# Side-chain changes in a nanobody against a MIP18 family-like protein

The target is a MIP18 family-like domain-containing protein from Alphaproteobacteria.

Target sequence: MTEQSTRDVIDLSTPADAPATAPARPADGTGAIPADELARITDAVVEALKSVYDPEIPVDIYELGLIYKVDLEDDRTLKVQMSLTAPGCPVAGEMPGWVQEAVEKVDGVEKALVDLTFEPPWTPDRMSDEARLALNMF

Starting nanobody (the binder), numbered sequentially along the chain: EVQLVESGGGVVQPGGSLRLSCVASRILFRLNEMAWYRQTPGNQRDWLATINPRGKPNYADSVKGRFTVSRDNAKNTVYLQMNSLRPEDTALYYCRDVWDDYWGQGTLVTVSS

Structure prediction before any mutation:
């Protein structure tokens, strides 16, 4: 069960359909998160982010494009970098906590660290086409 | 560790088309912004296009109207459709997560008669 150790071969000519038969349960407690679990966590995190709304704009923060970066560390700390639609938003101090609570409910996430950034500033170009059309009515 | 595998490069005549693919693993692909770059010998890597998690693209002026970036979140794959290729598009093409430091092998595109 040893021949998958040649991971230096990212070979464009090799068929990619066979070699990734890794065990369903990894042996190391803090090692790489299995690909199928990562996919599940990704989907669950997206749904959690869609449960959080901007209080002035009736669109969830995922569709608004307020989520800039999401990383899951091997120790299952989820790091979220996000922004706000306006720096003067009255809930600026509250929204990172709302996001943290939402994503920490995801099975496989042990804790979340959420940072606000305004570099780069959010612009409407970051939101989905559906959200842009809805917001043109404001 | 992030793994990115670019493919689809080749030799094509001026005016031709190619579609590049990039398969990503070990990232929260659906939540992260992906980008395409290219590099010619002796030069720094040039940004070409970015696509955010929901599929909204942005392009460098040099390729706008000729290149189209897209993503398939079910396959953890980002694509670059390149049309109206010119000899100056000859380069090694890379994809990456915007904030990741990893650079793969890339895929070579050669535009020549």
């Amino acid at each position: 069960m040893t021949e998958q150790s040649t991971r230096d071969v990212i070979d464009l000519s090799t068929p990619a359909d066979a070699p990734a038969t890794a065990p369903a349960r990894p042996a190391d407690g803090t090692g790489a998160i299995p690909a199928d679990e990562l996919a599940r966590i990704t989907d669950a995190v997206v749904e959690a982010l869609k449960s959080v709304y901007d209080p002035e704009i009736p669109v969830d923060i995922y569709e608004l494009g307020l989520i800039y970066k999401v990383d899951l560390e091997d120790d299952r700390t989820l790091k979220v970098q996000m922004s706000l639609t306006a720096p003067g938003c009255p809930v600026a101090g509250e929204m990172p906590g709302w996001v943290q609570e939402a994503v920490e409910k995801v099975d496989g996430v042990e804790k979340a660290l959420v940072d606000l950034t305004f570099e780069p500033p959010w612009t409407p170009d970051r939101m989905s086409d559906e959200a842009r059309l809805a917001l043109n009515m404001f | 560790e992030v793994q990115l595998v670019e493919s689809g490069g080749g030799v094509v005549q001026p005016g031709g088309s190619l579609r590049l693919s990039c398969v990503a693993s070990r990232i929260l692909f659906r939540l992260n912004e992906m980008a395409w770059y290219r590099q010619t010998p002796g030069n720094q890597r040039d940004w070409l296009a970015t696509i955010n998690p929901r599929g909204k693209p942005n392009y460098a002026d040099s390729v706008k109207g000729r290149f189209t970036v897209s993503r398939d979140n079910a396959k953890n794959t980002v694509y670059l459709q390149m049309n109206s290729l010119r000899p100056e598009d000859t380069a090694l093409y890379y994809c990456r997560d915007v904030w990741d430091d990893y650079w793969g092998q890339g895929t070579l595109v050669t535009v020549s008669s």

All structures and binding outcomes here are computed predictions, and none has been measured.

Trial 1. Consider binder Pro53 to Val, which is predicted to improve binding over the starting design. In CDR2, proline only grazes target Tyr62, whereas valine packs against it, probably a better nonpolar fit to the ring. The pose shifts, and binder Leu31 and Asn32 gain hydrogen bonds to target Val70 and Lys69, respectively. This variant becomes the baseline.

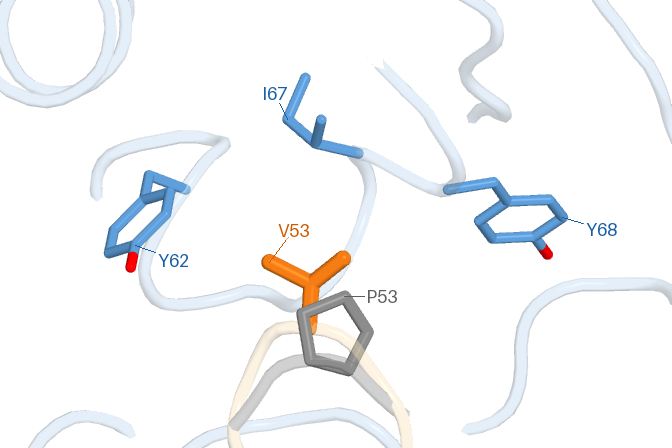
Pro53 to Val, with the old side chain in gray, the new one in orange, and target Tyr62, Ile67 and Tyr68 in blue. In every panel, a dashed line is a polar contact in that particular model; some don't hold up in repeat predictions, and the text doesn't count them.

Trial 2. Here binder Arg26 to Val is examined, and predicted binding is diminished. In the baseline, this CDR1 arginine rests against target Ala32 and forms a salt bridge with target Asp74. Valine has neither the reach nor the charge for that pairing, but the variant cannot be placed reliably on the target, so the cause is uncertain. The baseline is unchanged.

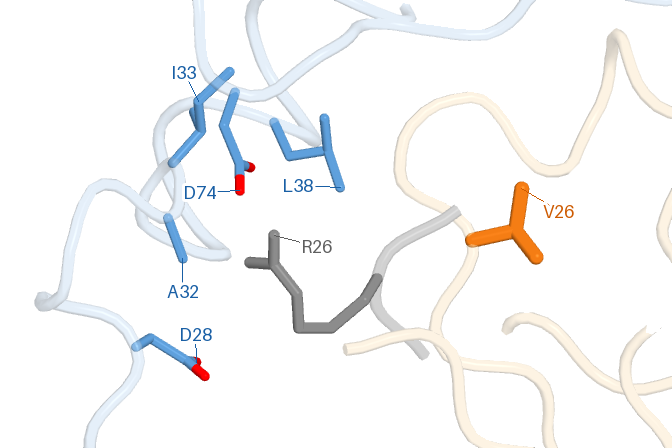
Arg26 to Val, overlaid on the earlier pose, near target Ala32, Leu38 and Asp74.

Trial 3. Taken alone, the binder Leu31 to Val variant is expected to bind far less tightly than the baseline. Leu31, in CDR1, sits among target Thr42, Val45, Val46, Tyr62 and Val70, and shares a backbone hydrogen bond with Val70. The variant has no dependable pose. The shorter valine probably underfills this largely hydrophobic pocket, and it is not kept.

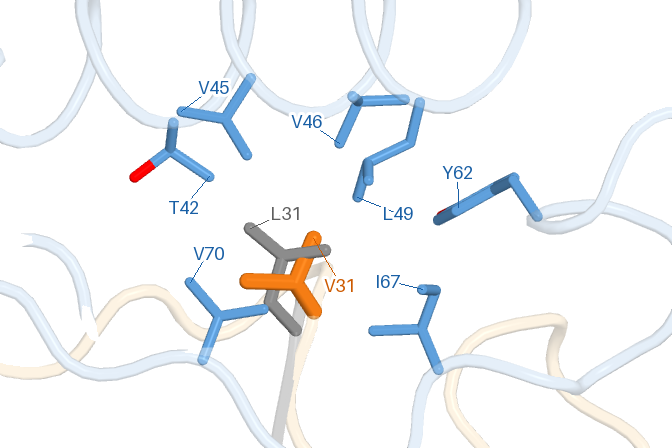
Leu31 to Val among target Thr42, Val45, Val46, Tyr62 and Val70.

Trial 4. In the variant with binder Glu33 to Thr, Asp97 to Trp and Asp100 to Met, predicted recognition of the target is far poorer. Glu33, in CDR1, only brushes target Tyr68 and Arg126, but both CDR3 aspartates form salt bridges with target Lys69, despite lying near the like-charged target Asp71. No reliable pose emerges. Removing the lysine's acidic partners may be costly, although the changes cannot be judged separately. The baseline stands.

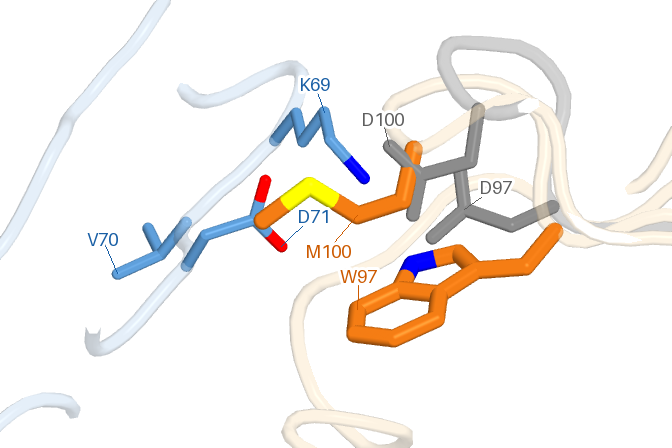
Asp97 to Trp and Asp100 to Met, overlaid on the earlier pose, beside target Lys69, Val70 and Asp71.

Trial 5. Consider binder Leu28 to Phe, Leu31 to Ile and Arg96 to Ile, which together worsen predicted binding. Leu28, in CDR1, lies against target Leu38, Val70, Asp71 and Leu72, Leu31 fills its pocket, and Arg96, in CDR3, has no lasting contact. The variant's placement is uncertain. The leucine replacements remain hydrophobic, so altered shape is one possible cause. None of the changes is kept.

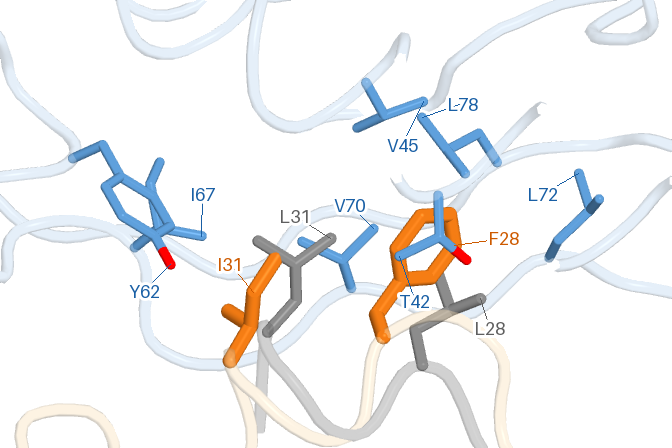
Leu28 to Phe and Leu31 to Ile near target Thr42, Tyr62, Val70 and Leu72.

Trial 6. Here binder Arg54 to Val is examined, and predicted binding is greatly enhanced. The CDR2 arginine contacts target Tyr62, Glu63 and Ser128, forming a salt bridge with Glu63. Valine gives up Glu63 but keeps the other contacts, and binder Lys56 now packs against target Met127. A compact nonpolar group may suit this spot better than a long, flexible one, since an exposed salt bridge often contributes little. This variant becomes the baseline.

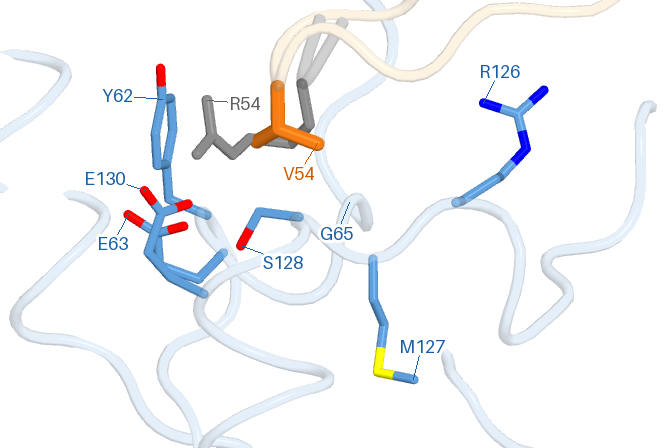
Arg54 to Val near target Tyr62, Glu63, Met127 and Ser128.

Trial 7. Taken together, binder Leu28 to Ala, Arg30 to Tyr and Leu31 to Ile are expected to give far weaker binding. The pose shifts, and Ala28 contacts only target Leu72. Arg30 lies along target Thr42 and Val46 and forms a salt bridge with Asp43, whereas Tyr30 meets target Asp71 instead. Ile31 keeps the backbone bond to target Val70 but loses the pocket packing. CDR1 appears to lose much of its hold on the helix, and the baseline is retained.

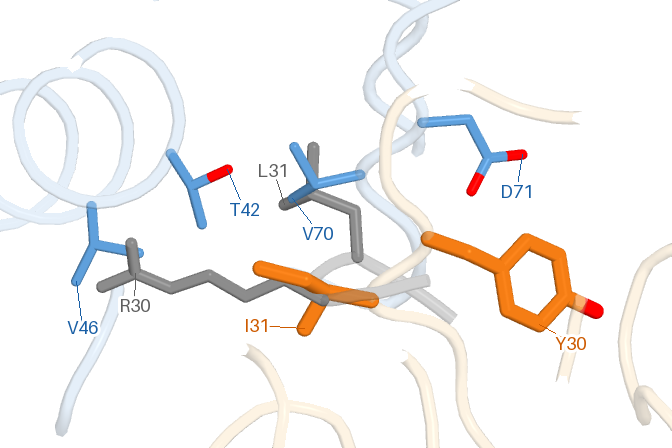
Arg30 to Tyr and Leu31 to Ile, with the old binder overlaid on the new pose, near target Thr42, Val46, Val70 and Asp71.

Trial 8. In the binder Leu31 to Gln variant, predicted recognition is far poorer than in the baseline. Glutamine still touches target Tyr62 and Val70, keeps the backbone bond and adds a hydrogen bond to Tyr62. It loses target Thr42, Val45 and Val46, however, which suggests that the polar contact cannot replace hydrophobic packing against the helix. Leucine stays.

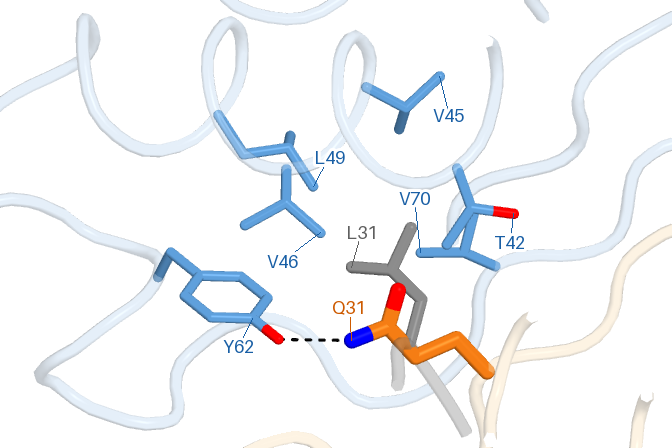
Leu31 to Gln among target Thr42, Val45, Val46, Tyr62 and Val70.

Trial 9. Consider binder Leu31 to Phe, which greatly worsens predicted binding. The ring keeps leucine's packing partners and also reaches target Leu49. However, binder residues 31 and 32 both lose their hydrogen bonds to the backbone of target Val70, and Asn32 loses its bond to target Lys69. The extra bulk probably lifts CDR1 away from the target strand. The change is dropped.

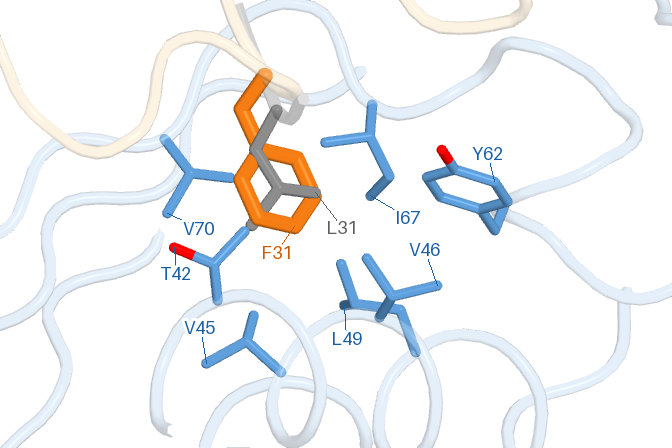
Leu31 to Phe among target Val45, Val46, Leu49, Tyr62 and Val70.

Trial 10. Here binder Glu33 to Ala is examined, and predicted binding is diminished. In the current baseline, Glu33 forms a salt bridge with target Arg126, whereas alanine merely grazes target Tyr68. Binder Arg30 also loses contact with target Thr42. The missing charge pair is the likely cause, and glutamate is retained.

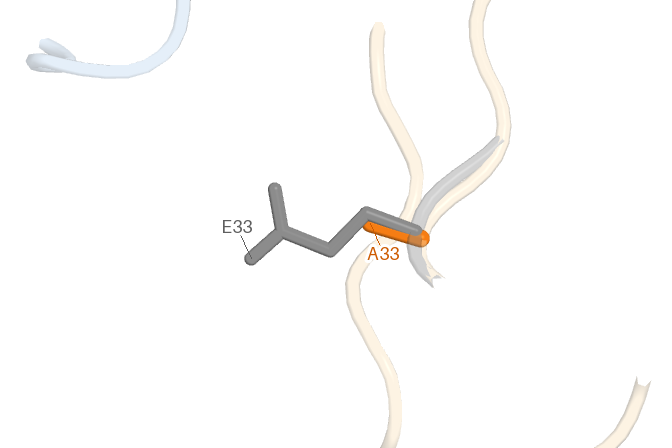
Glu33 to Ala, with the old binder overlaid on the new pose and no target residue close enough to be drawn.

Trial 11. Taken alone, the binder Arg26 to Ser variant is expected to bind less tightly than the baseline. The pose shifts, but arginine in this baseline and serine in the variant each make only glancing contact with target Leu38. The contacts therefore do not explain the result. Arginine stays.

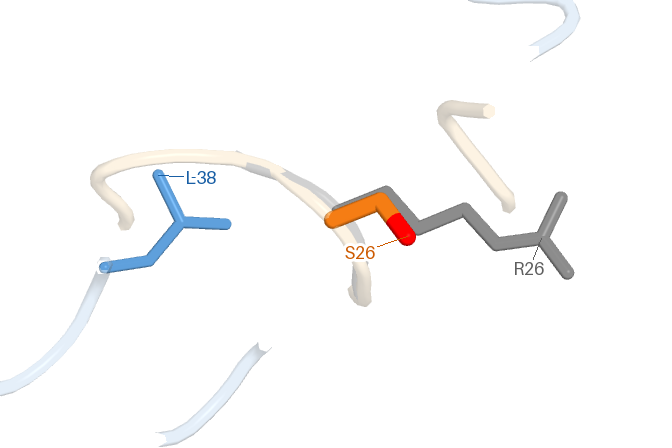
Arg26 to Ser, with the old binder overlaid on the new pose, near target Leu38.

Trial 12. In the binder Leu31 to Pro variant, predicted recognition is far poorer. The pose shifts, and of the pocket residues proline touches only target Val70, without the backbone hydrogen bond. Proline is short and lacks a backbone amide hydrogen, so it plausibly fails in both of leucine's roles. The baseline is unchanged.

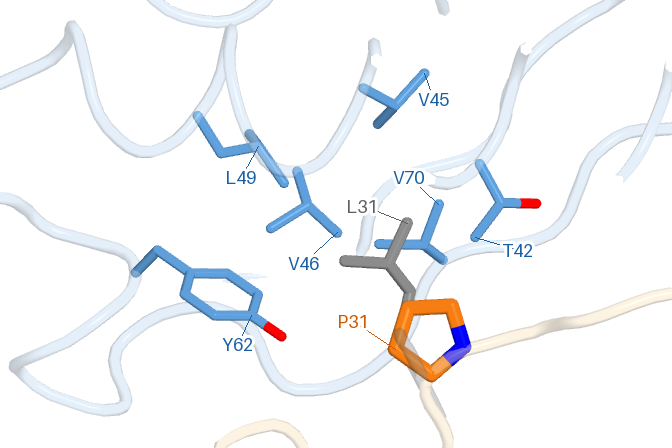
Leu31 to Pro among target Thr42, Val45, Val46, Tyr62 and Val70.

Trial 13. Consider binder Asn32 to Ile, Trp99 to Phe and Asp100 to Gly, which together greatly improve predicted binding. Ile32 still packs against target Lys69 but gives up asparagine's hydrogen bonds. Phe99 stays on target Tyr68 and Lys69, loses tryptophan's bond to the Tyr68 backbone, and trades target Pro120 for Gln81. Gly100 makes no steady contact, but binder Asp101 takes over the salt bridge with Lys69. Binder Val98 also meets that lysine, and binder Glu33 gains a backbone bond to Tyr68. The loops may settle better along this strand, though no single change can be credited. All three enter the baseline.

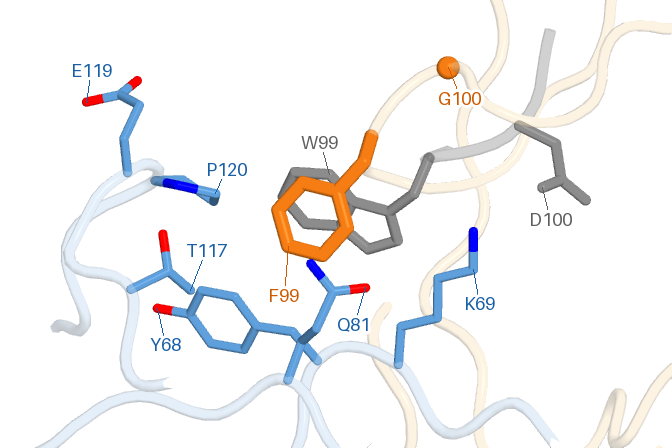
Trp99 to Phe and Asp100 to Gly near target Tyr68, Lys69, Gln81 and Pro120.

Trial 14. Here binder Arg30 to Gly, Asn52 to Thr and Phe99 to Trp are examined, and predicted binding is greatly diminished. Gly30 loses arginine's helix packing and its salt bridge with target Asp43. Thr52 lacks asparagine's hydrogen bond to the backbone of target Arg126, and Trp99 trades target Gln81 for Pro120. The pose shifts, and binder Glu33 loses its bond to target Tyr68. Any of these losses could contribute, and the baseline stands.

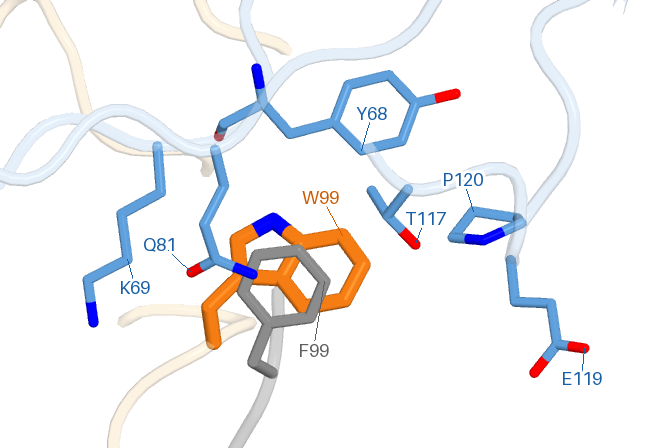
Phe99 to Trp near target Tyr68, Lys69, Gln81 and Pro120.

Trial 15. Taken together, binder Asn52 to Tyr, Val54 to Asp and Tyr102 to Asp are expected to give far weaker binding. Tyr52 loses the bond to target Arg126 and only brushes Asp125. Asp54 gives up valine's packing and lies near target Glu130, while Asp102, in CDR3, loses tyrosine's hydrogen bond to target Asp71. The pose shifts. Added negative charge probably suits these acidic surroundings poorly, although the effects are not isolated. The changes are not kept.

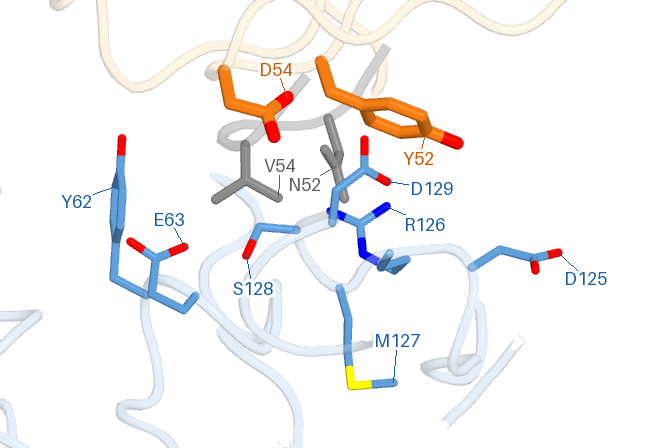
Asn52 to Tyr and Val54 to Asp near target Tyr62, Glu63, Asp125, Arg126 and Ser128.

The best design overall comes from trial 13 and carries Asn32 to Ile, Pro53 to Val, Arg54 to Val, Trp99 to Phe and Asp100 to Gly. Its interface is modelled with confidence, and it is predicted to bind far better than the starting design.

Final sequence: EVQLVESGGGVVQPGGSLRLSCVASRILFRLIEMAWYRQTPGNQRDWLATINVVGKPNYADSVKGRFTVSRDNAKNTVYLQMNSLRPEDTALYYCRDVFGDYWGQGTLVTVSS

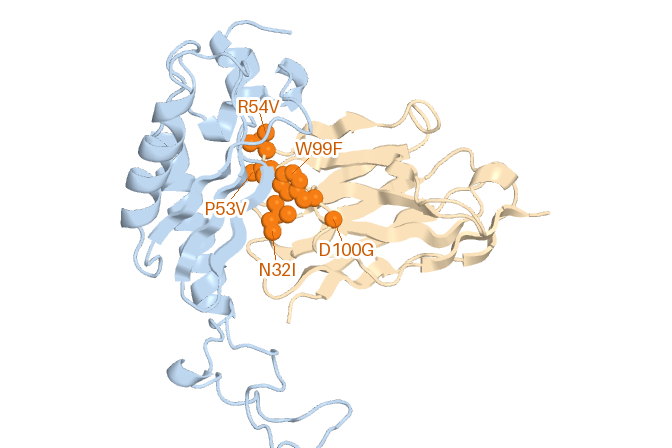
The final complex, with the target in pale blue, the binder in pale orange and the side chains that differ from the start as orange spheres.

Against this target, the predictions most clearly favor leucine at binder position 31, filling the pocket between the target's Thr42 to Val46 helix segment, Tyr62 and Val70 while keeping the backbone bond to Val70. They also favor compact valines at binder positions 53 and 54 against target Tyr62, glutamate at 33 opposite target Arg126 and, for less clear reasons, arginine at 26.

Other preferences rest on combined changes. Around target Lys69, the predictions favor nonpolar packing from binder Ile32, Val98 and Phe99, with Gly100 in the loop and Asp97 and Asp101 supplying opposite charge. They support keeping binder Leu28 against target Leu38 and Leu72, Arg30 paired with target Asp43, and hydrogen bonding from binder Asn52 and Tyr102 to target Arg126 and Asp71, respectively. They disfavor shorter, bulkier or polar replacements for binder Leu31 and, more tentatively, stripping target Lys69 of acidic partners or adding negative charge near the target's acidic residues.